# Side-chain replacements in a minibinder against an Endozoicomonas protein

The target was a nucleotidyltransferase substrate binding protein from unclassified Endozoicomonas.

Target sequence: MTPTPDDRWKQRFENYQNALAVLDSAVAAVQAAPEDILYRIALIQSFKFSWELGWKVMKDYLNYEGIEVQPSPRQVIKQAFQQQIISDGQLWIDMLEASTMSHAYDNQKAQQAAKAIQHRYHPALVALSDCFTGRVTP

Starting binder sequence: DDDDDDDEDEFKDDAALFKEFRKLAKLAKEMKKLGKEFAKLMEEEDEIEEVDEDAYDVDLDEEMNKVLRKLNRVFVKFARVYAKYRRLARRAAR

Co-folded model of the target and the binder:
Amino acid sequence: MTPTPDDRWKQRFENYQNALAVLDSAVAAVQAAPEDILYRIALIQSFKFSWELGWKVMKDYLNYEGIEVQPSPRQVIKQAFQQQIISDGQLWIDMLEASTMSHAYDNQKAQQAAKAIQHRYHPALVALSDCFTGRVTP
Amino acid sequence: DDDDDDDEDEFKDDAALFKEFRKLAKLAKEMKKLGKEFAKLMEEEDEIEEVDEDAYDVDLDEEMNKVLRKLNRVFVKFARVYAKYRRLARRAAR
Repeated sequence: MTPTPDDRWKQRFENYQNALAVLDSAVAAVQAAPEDILYRIALIQSFKFSWELGWKVMKDYLNYEGIEVQPSPRQVIKQAFQQQIISDGQLWIDMLEASTMSHAYDNQKAQQAAKAIQHRYHPALVALSDCFTGRVTP
Repeated sequence: DDDDDDDEDEFKDDAALFKEFRKLAKLAKEMKKLGKEFAKLMEEEDEIEEVDEDAYDVDLDEEMNKVLRKLNRVFVKFARVYAKYRRLARRAAR
């Protein structure tokens, strides 16, 4: 283990930014062709990657700040809301629930997830990226 | 009345359409492979953190970044080829 705790959240944040770039591309693709099932599948998958890394970046950051939190998505979300890292805790709980659902084979649920990802979840994930970008350089 | 020239244009459009479809199939397979690879890397990271919450592996993080950057490049190419495929498909249906 060579990197310090300060380096841990920033390394995970780089992973998060790379995952979010894939989601950005998928959102653009779905907007250009909204009825395309392949683009919806890609959107949902890239959302799940970005979601997973997002709550883990928040966990690593809270640890870096010395804030003790149980390593579960729900507890990390609650603490991140209290620390003003995120502004809408319920939205992040909604994302948690969406990330665990199997949408790939139910067309109606996949359409609903794609709409929620485009209009609600993606903007929140971008906002988290903006938040941490500002904290990388105090 | 009958449009024999359309048959020749349809053949050219069909050939071009098939070419782009084969590219899409290859790119889709590569995206699926990269997605599975990334999911496996995340599982490996979780295993390390189960032993020690503060533990991490710099080489694993770097590999995860490489896979994600490649996934994005492949997806962007897929989207470009697919846009061309859809234009060709609309033209052929005309």

All structures and binding effects described here were predicted by computation, and none was measured.

## Round 1: Glu53Asp + Phe75Trp

Glu53Asp + Phe75Trp scored far below the starting design. Binder loop residue 53 made only marginal contact in either form. In the binder's second helix, Phe75 had packed against target Ser25, Ala26, Ala29, Tyr39 and Ala42, whereas Trp75 reached Val22 and lost Tyr39. The indole may have been too bulky for this site, although neither replacement was tested alone.

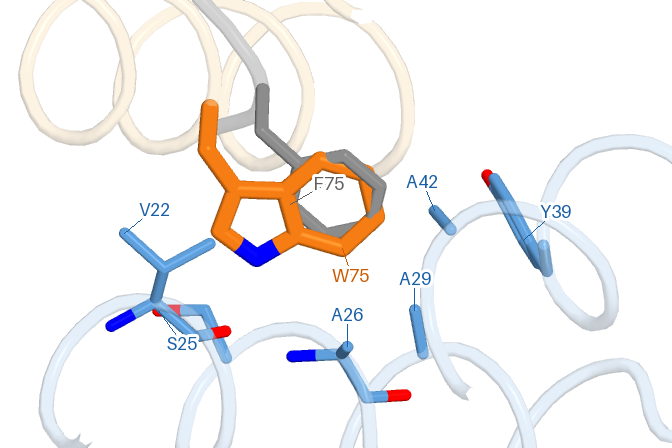
Phe75Trp beside target Val22, Ser25, Ala26, Ala29, Tyr39 and Ala42, with the old side chain gray, the new one orange and target residues blue. Each close-up shows one of several predicted models, with close polar atoms joined by dashes; the text follows the consensus of the predictions, so the two can differ.

## Round 2: Arg69His

Arg69His, in the second helix, lowered predicted affinity. Arg69 had only grazed target Glu14 and Asn18, while His69 packed against Asn18 and hydrogen-bonded to it. These closer contacts did not explain the decline, though losing a positive charge near Glu14 may have contributed.

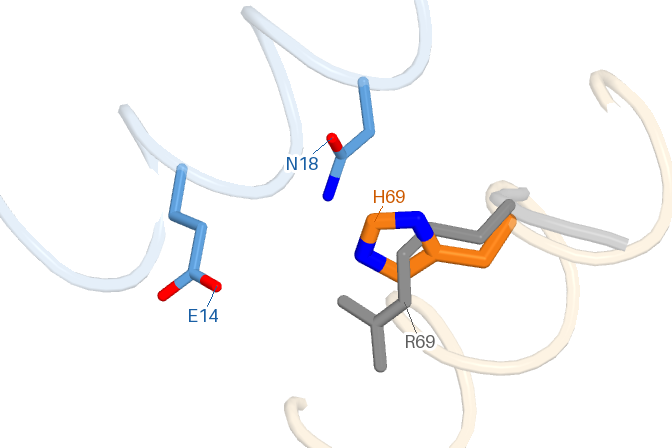
Arg69His with target Glu14 and Asn18.

## Round 3: Tyr82Leu + Ala83Met

Tyr82Leu + Ala83Met, late in the second helix, was predicted to be highly damaging. Tyr82 had packed against target Asp36 and Tyr39 and hydrogen-bonded to Asp36. Leu82, with neither a ring nor a polar group, merely brushed target Ala29. Residue 83 had no stable contact before or after, making the loss at 82 the likelier cause.

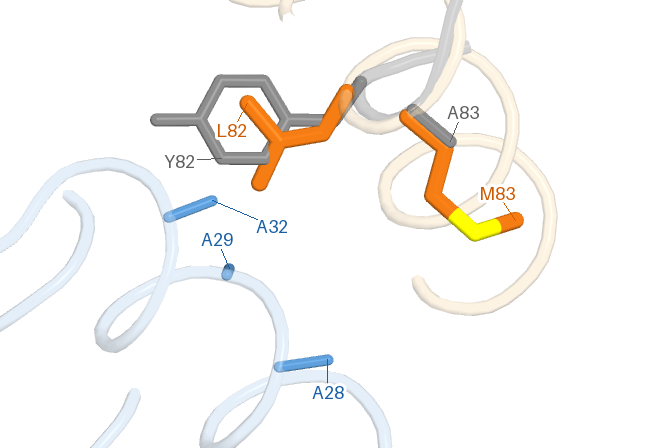
Tyr82Leu + Ala83Met near target Ala28, Ala29 and Ala32, with the old binder superimposed on the new pose.

## Round 4: Ala79Met

Ala79Met was predicted to be tolerated, ranking about level with the starting design. In the second helix, Ala79 had packed against target Tyr39 and hydrogen-bonded to it through the backbone. Met79 lost that bond but extended its packing to target Ala28 and Ala29, and the two effects may have cancelled. The starting design remained the current lead.

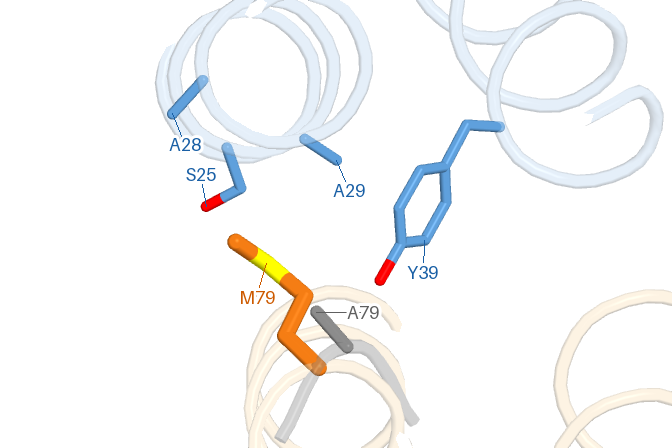
Ala79Met with target Ser25, Ala28, Ala29 and Tyr39.

## Round 5: Phe38Tyr + Tyr56Phe

Phe38Tyr + Tyr56Phe ranked far lower than the current lead. In the first helix, Phe38 had packed against target Phe49 and Leu53, but Tyr38 retained only Phe49. In the loop, Phe56 still packed against the target but lacked the hydroxyl needed for Tyr56's hydrogen bonds to the backbone of target Pro3 and Thr4. Binder Asn65 also lost a hydrogen bond to target Asn15. Either adding a hydroxyl at a nonpolar patch or removing one from a polar site could have been responsible.

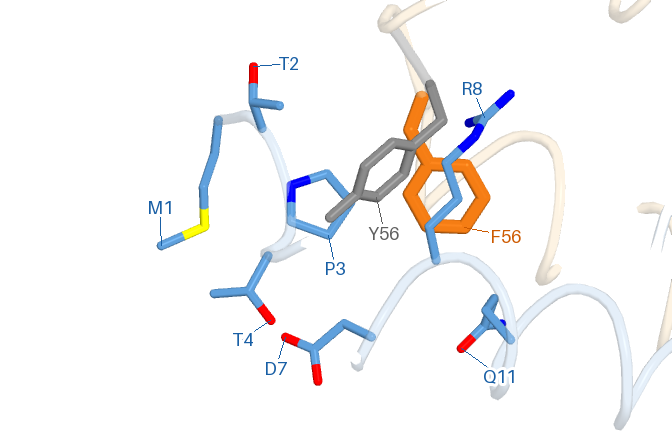
Tyr56Phe with nearby target residues, including Pro3, Thr4, Arg8 and Gln11.

## Round 6: Ala55Val

Ala55Val left predicted affinity essentially unchanged and was not kept. Neither side chain at this loop position made lasting contact with the target, so the added bulk apparently had little to act on.

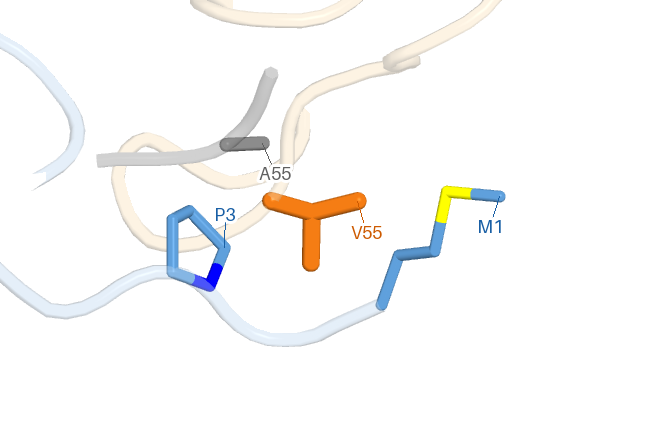
Ala55Val near target Met1 and Pro3.

## Round 7: Phe75Leu

Phe75Leu scored above the starting design and became the current lead. Leu75 kept the packing against target Ser25, Ala26 and Tyr39 while giving up Ala29 and Ala42. Elsewhere, binder Arg86 gained a hydrogen bond to the backbone of target Ala32, and binder Glu49 no longer lay close to the like charge of target Asp60. A smaller hydrophobic side chain may have let the second helix settle more comfortably, consistent with the earlier tryptophan result.

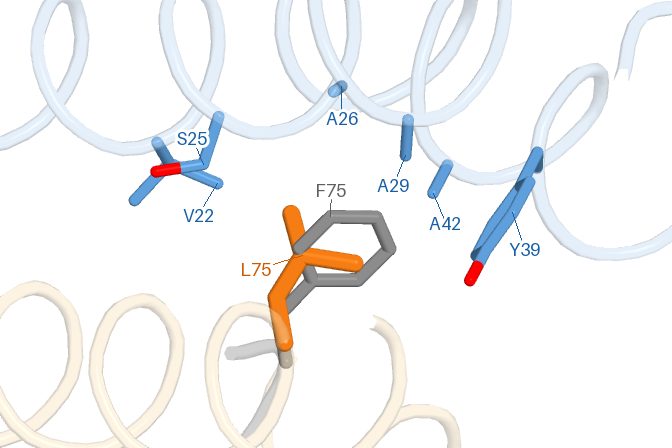
Phe75Leu with target Val22, Ser25, Ala26, Ala29, Tyr39 and Ala42.

## Round 8: Glu49Lys

Glu49Lys was expected to reduce affinity sharply. Glu49, in the first helix, had formed salt bridges with target Arg8 and Arg12. The variant could not be placed reliably on the target, so its contacts were unknown, but the charge reversal probably turned attraction into repulsion.

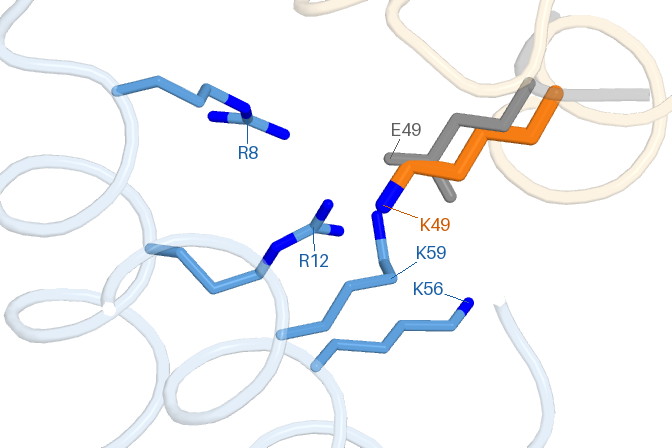
Glu49Lys near target Arg8, Arg12, Lys56 and Lys59, with the variant superimposed on the earlier design's pose.

## Round 9: Val58Pro + Asn65Asp

With Val58Pro + Asn65Asp, both in the second helix, predicted affinity was much lower. Asn65 had packed against target Glu14 and Asn15 and hydrogen-bonded to Asn15 and Asn18. Asp65 lost the bond to Asn15 and put a negative charge beside Glu14. Pro58 lost valine's faint contact with target Gln11 and may also have disturbed the helix, so the cause was not isolated.

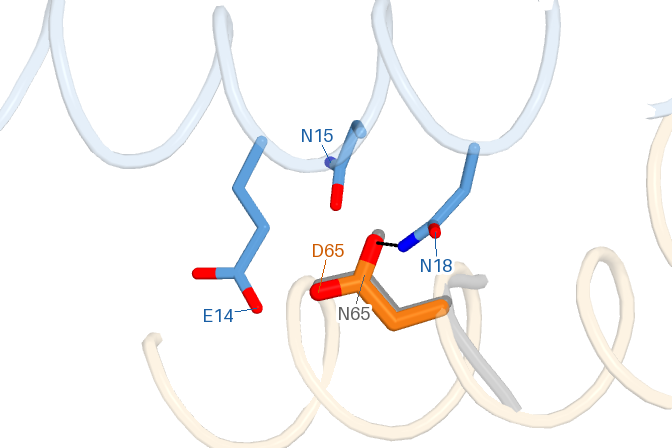
Asn65Asp with target Glu14, Asn15 and Asn18.

## Round 10: Ala39Ile + Tyr56Asp

Ala39Ile + Tyr56Asp ranked lower than the current lead. In the first helix, Ile39 packed against target Phe49, which alanine had scarcely reached. In the loop, Tyr56 had rested against target Arg8, whereas Asp56 made no persistent contact despite its complementary charge. The lost packing may have outweighed any gain at 39.

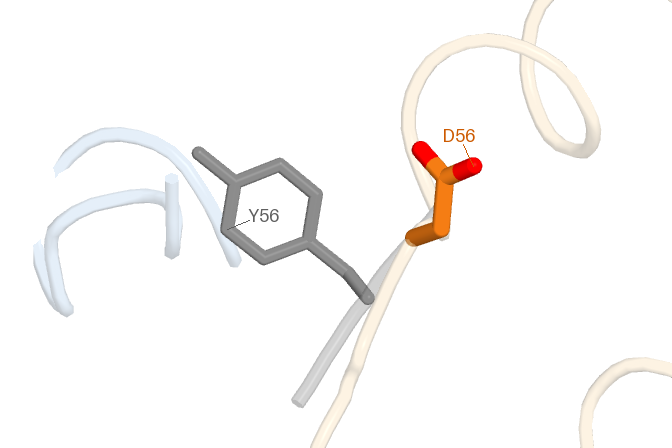
Tyr56Asp, with the old binder superimposed on the new pose and no target residue close enough to draw.

## Round 11: Leu68Phe

Leu68Phe scored far below the current lead. Leu68, in the second helix, had packed against target Asn18 and Ala19, and Phe68 added Phe49 and Leu53. However, binder Asn72 lost its packing on target Val22, and binder Arg86 lost its bond to target Ala32. The ring probably wedged into a space better suited to leucine and unsettled the rest of the helix.

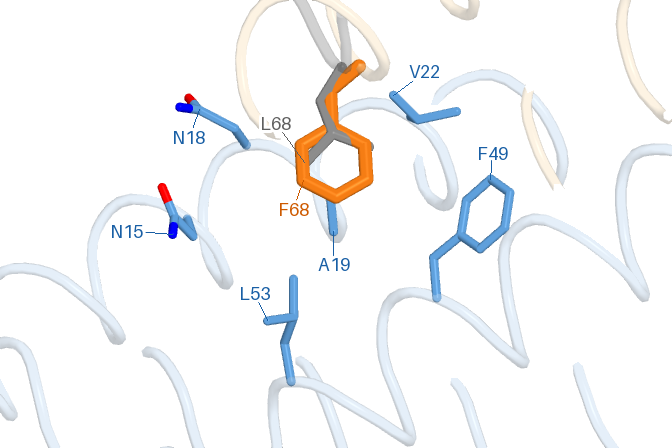
Leu68Phe with target Asn15, Asn18, Ala19, Val22, Phe49 and Leu53.

## Round 12: Glu53Arg + Asn65Met

The pair Glu53Arg + Asn65Met was predicted to be severely damaging. Loop residue Glu53 had packed against target Pro71, which Arg53 only skimmed. Met65 still packed against target Glu14 and Asn15, with a backbone hydrogen bond to Asn15, but lost the bond to Asn18. Methionine cannot reproduce an amide's hydrogen bonding, a plausible cause, though the charge reversal at 53 may also have mattered.

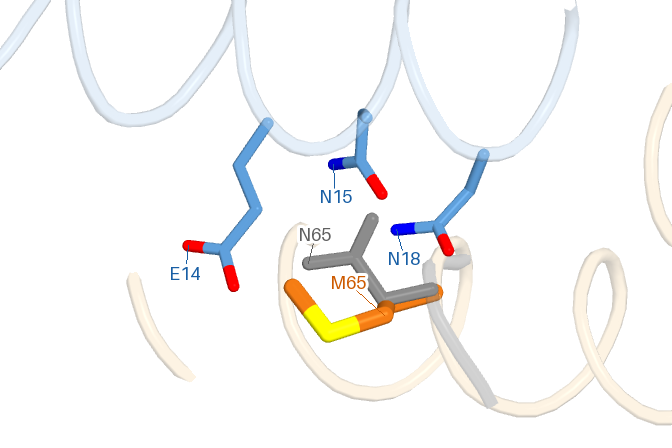
Asn65Met with target Glu14, Asn15 and Asn18.

## Round 13: Ala79Val

Predicted affinity was lower with Ala79Val. Valine packed against target Ala29 and Tyr39, which alanine touched only lightly in the current lead, but binder Tyr82 lost its packing on target Ala33. Since the longer methionine had been tolerated, the likely problem was valine's branching next to the backbone, which limits flexibility and suits helices poorly.

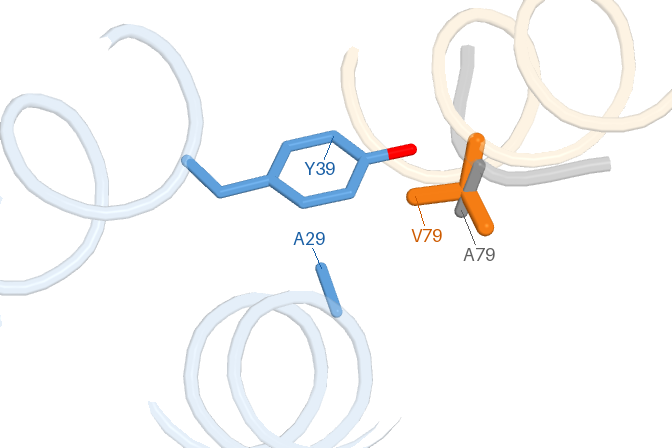
Ala79Val with target Ala29 and Tyr39.

## Round 14: Val58His + Tyr82His

Val58His + Tyr82His was expected to enhance affinity, and both replacements joined Phe75Leu in the current lead. His58, like valine, made only slight contact with target Gln11. His82 kept tyrosine's packing against target Asp36 and Tyr39, lost Ala33, and hydrogen-bonded to Tyr39 instead of Asp36. A compact polar ring may have suited this site, although neither replacement could be credited alone. The gain came despite binder Glu62 moving close to the like charge of target Glu14.

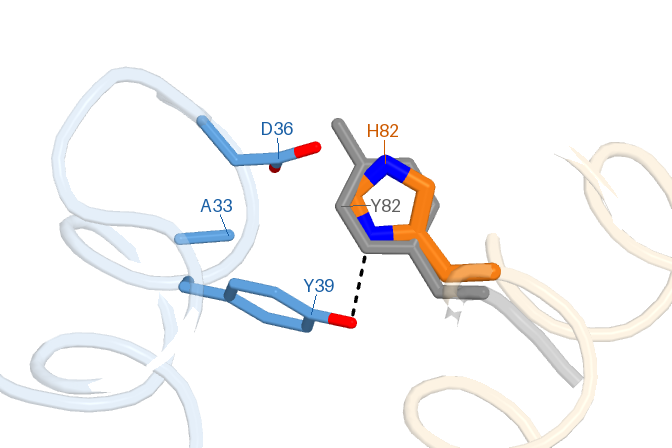
Tyr82His with target Ala33, Asp36 and Tyr39.

## Round 15: Leu68Phe + Val76Lys

Leu68Phe + Val76Lys ranked far lower than the current lead. Phe68 added target Val22, Phe49 and Leu53 to leucine's contacts, while binder Leu75 lost its packing on target Tyr39. Residue 76, also in the second helix, only grazed target Ser25 in either form, so crowding at 68 was again the more likely cause.

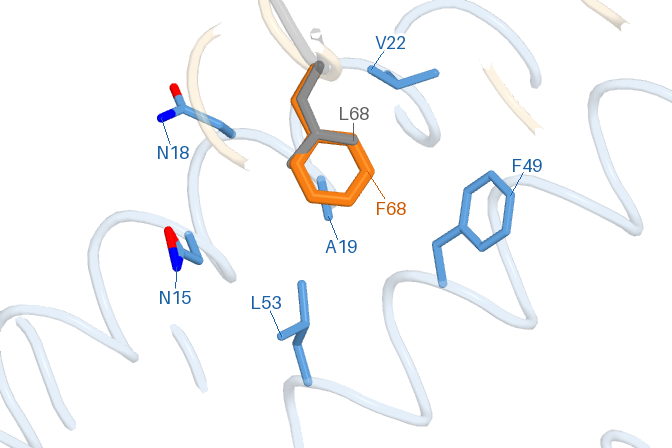
Leu68Phe with target Asn15, Asn18, Ala19, Val22, Phe49 and Leu53.

## Round 16: Leu68Phe

Leu68Phe alone also scored far below the current lead. The ring again reached beyond target Asn18 and Ala19 to Phe49 and Leu53, and binder Leu75 again lost target Tyr39. This replacement was therefore sufficient for a large predicted loss without Val76Lys, even though it touched more of the target.

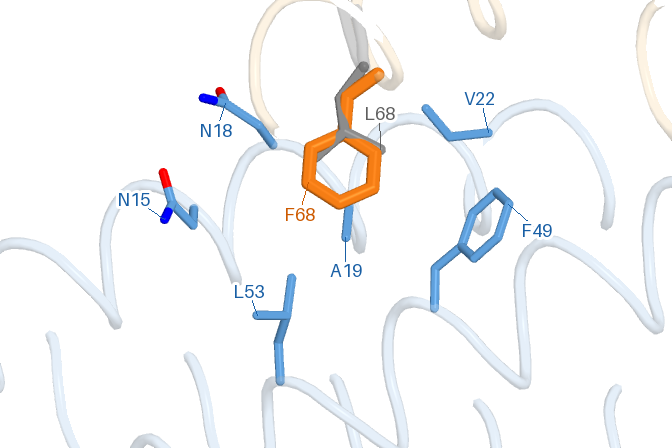
Leu68Phe with target Asn15, Asn18, Ala19, Val22, Phe49 and Leu53.

## Round 17: Asp46Asn + His58Thr

Asp46Asn + His58Thr was predicted to be tolerated, with no clear gain, and was not carried forward. In the first helix, Asp46 had formed a salt bridge with target Lys56 while lying near the like charge of target Glu52. Neutral Asn46 removed that repulsion and hydrogen-bonded to Lys56, which gained a salt bridge with binder Glu49. These changes may have balanced out. Thr58 remained peripheral, brushing target Pro3 and Gln11.

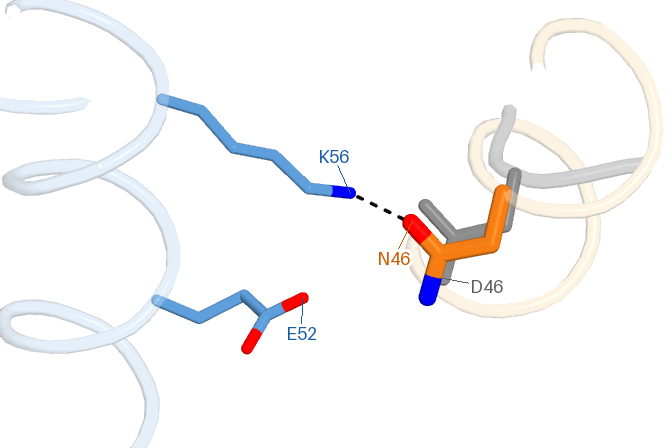
Asp46Asn with target Glu52 and Lys56.

## Round 18: Asn65His + Leu71Val

Asn65His + Leu71Val, both in the second helix, greatly lowered predicted affinity. His65 kept the hydrogen bond to target Asn18 but lost asparagine's contacts with Glu14 and Asn15. Val71 retained leucine's packing on target Val22 and added Phe49. The binder also shifted on the target, and its Asn72 lost a hydrogen bond to target Ser25. Disruption around 65 was a plausible cause, but could not be separated from the shorter side chain at 71.

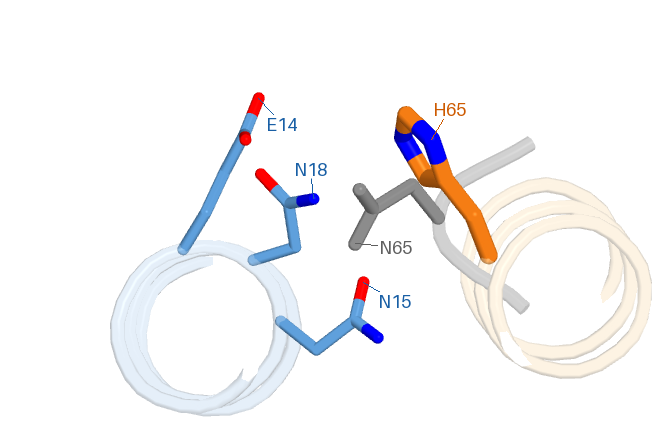
Asn65His with target Glu14, Asn15 and Asn18.

## Round 19: Leu75Asn

Leu75Asn was expected to reduce affinity substantially. Asn75 packed against target Val22 and hydrogen-bonded to its backbone, but abandoned leucine's packing on Ser25, Ala26 and Tyr39. Because asparagine is close to leucine in size, the result suggested that this site needed hydrophobic character as well as moderate bulk.

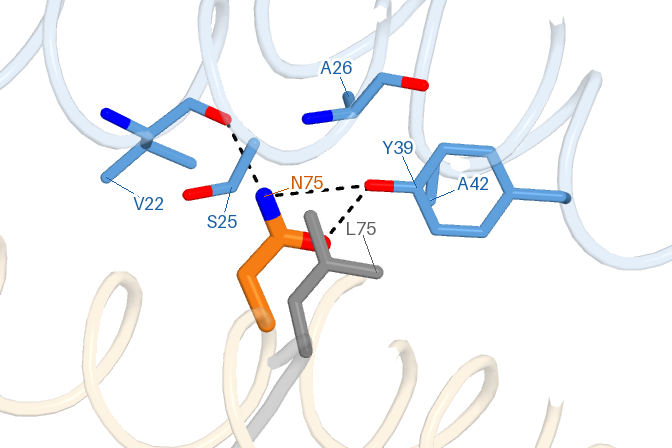
Leu75Asn with target Val22, Ser25, Ala26, Tyr39 and Ala42.

## Final design and target preferences

The best design carried Val58His + Phe75Leu + Tyr82His. It ranked higher than the starting design, and its interface was predicted with confidence.

Final binder sequence: DDDDDDDEDEFKDDAALFKEFRKLAKLAKEMKKLGKEFAKLMEEEDEIEEVDEDAYDHDLDEEMNKVLRKLNRVLVKFARVHAKYRRLARRAAR

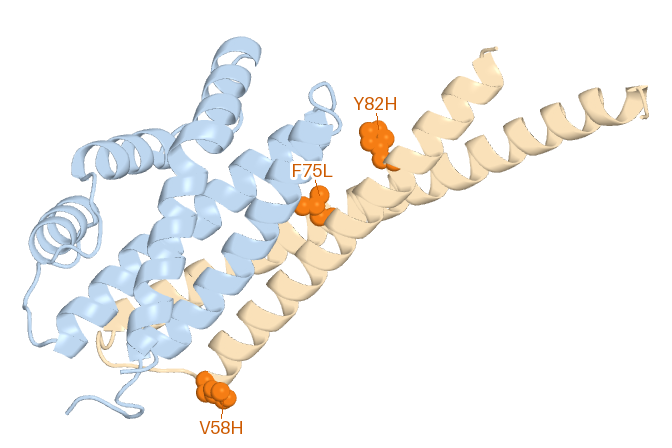
The final complex, with the target pale blue, the binder pale orange and side chains that differ from the start shown as orange spheres.

In the binder's first helix, the predictions favored a negative charge at 49, which joined Glu45 in facing target Arg8 and Arg12. Binder Phe38 and Met42 covered target Phe49. In the loop, retaining Tyr56 against target Arg8 appeared preferable, although it was only replaced in pairs.

Along the second helix, the predictions favored leucine at 68, against target Asn18 and Ala19, and at 75, against Ser25, Ala26 and Tyr39. Less certainly, since the evidence came from paired replacements, they favored asparagine at 65 for hydrogen bonding to target Asn15 and Asn18, and a polar ring such as histidine at 82 beside target Asp36 and Tyr39. Binder positions 46, 55 and 58 accepted some variation.

The predictions argued against lysine at 49, phenylalanine at 68, histidine at 69, a bulky aromatic or polar side chain at 75, and valine at 79. Overall, they favored matched charges and moderately sized hydrophobic side chains over added bulk that simply reached more of the target.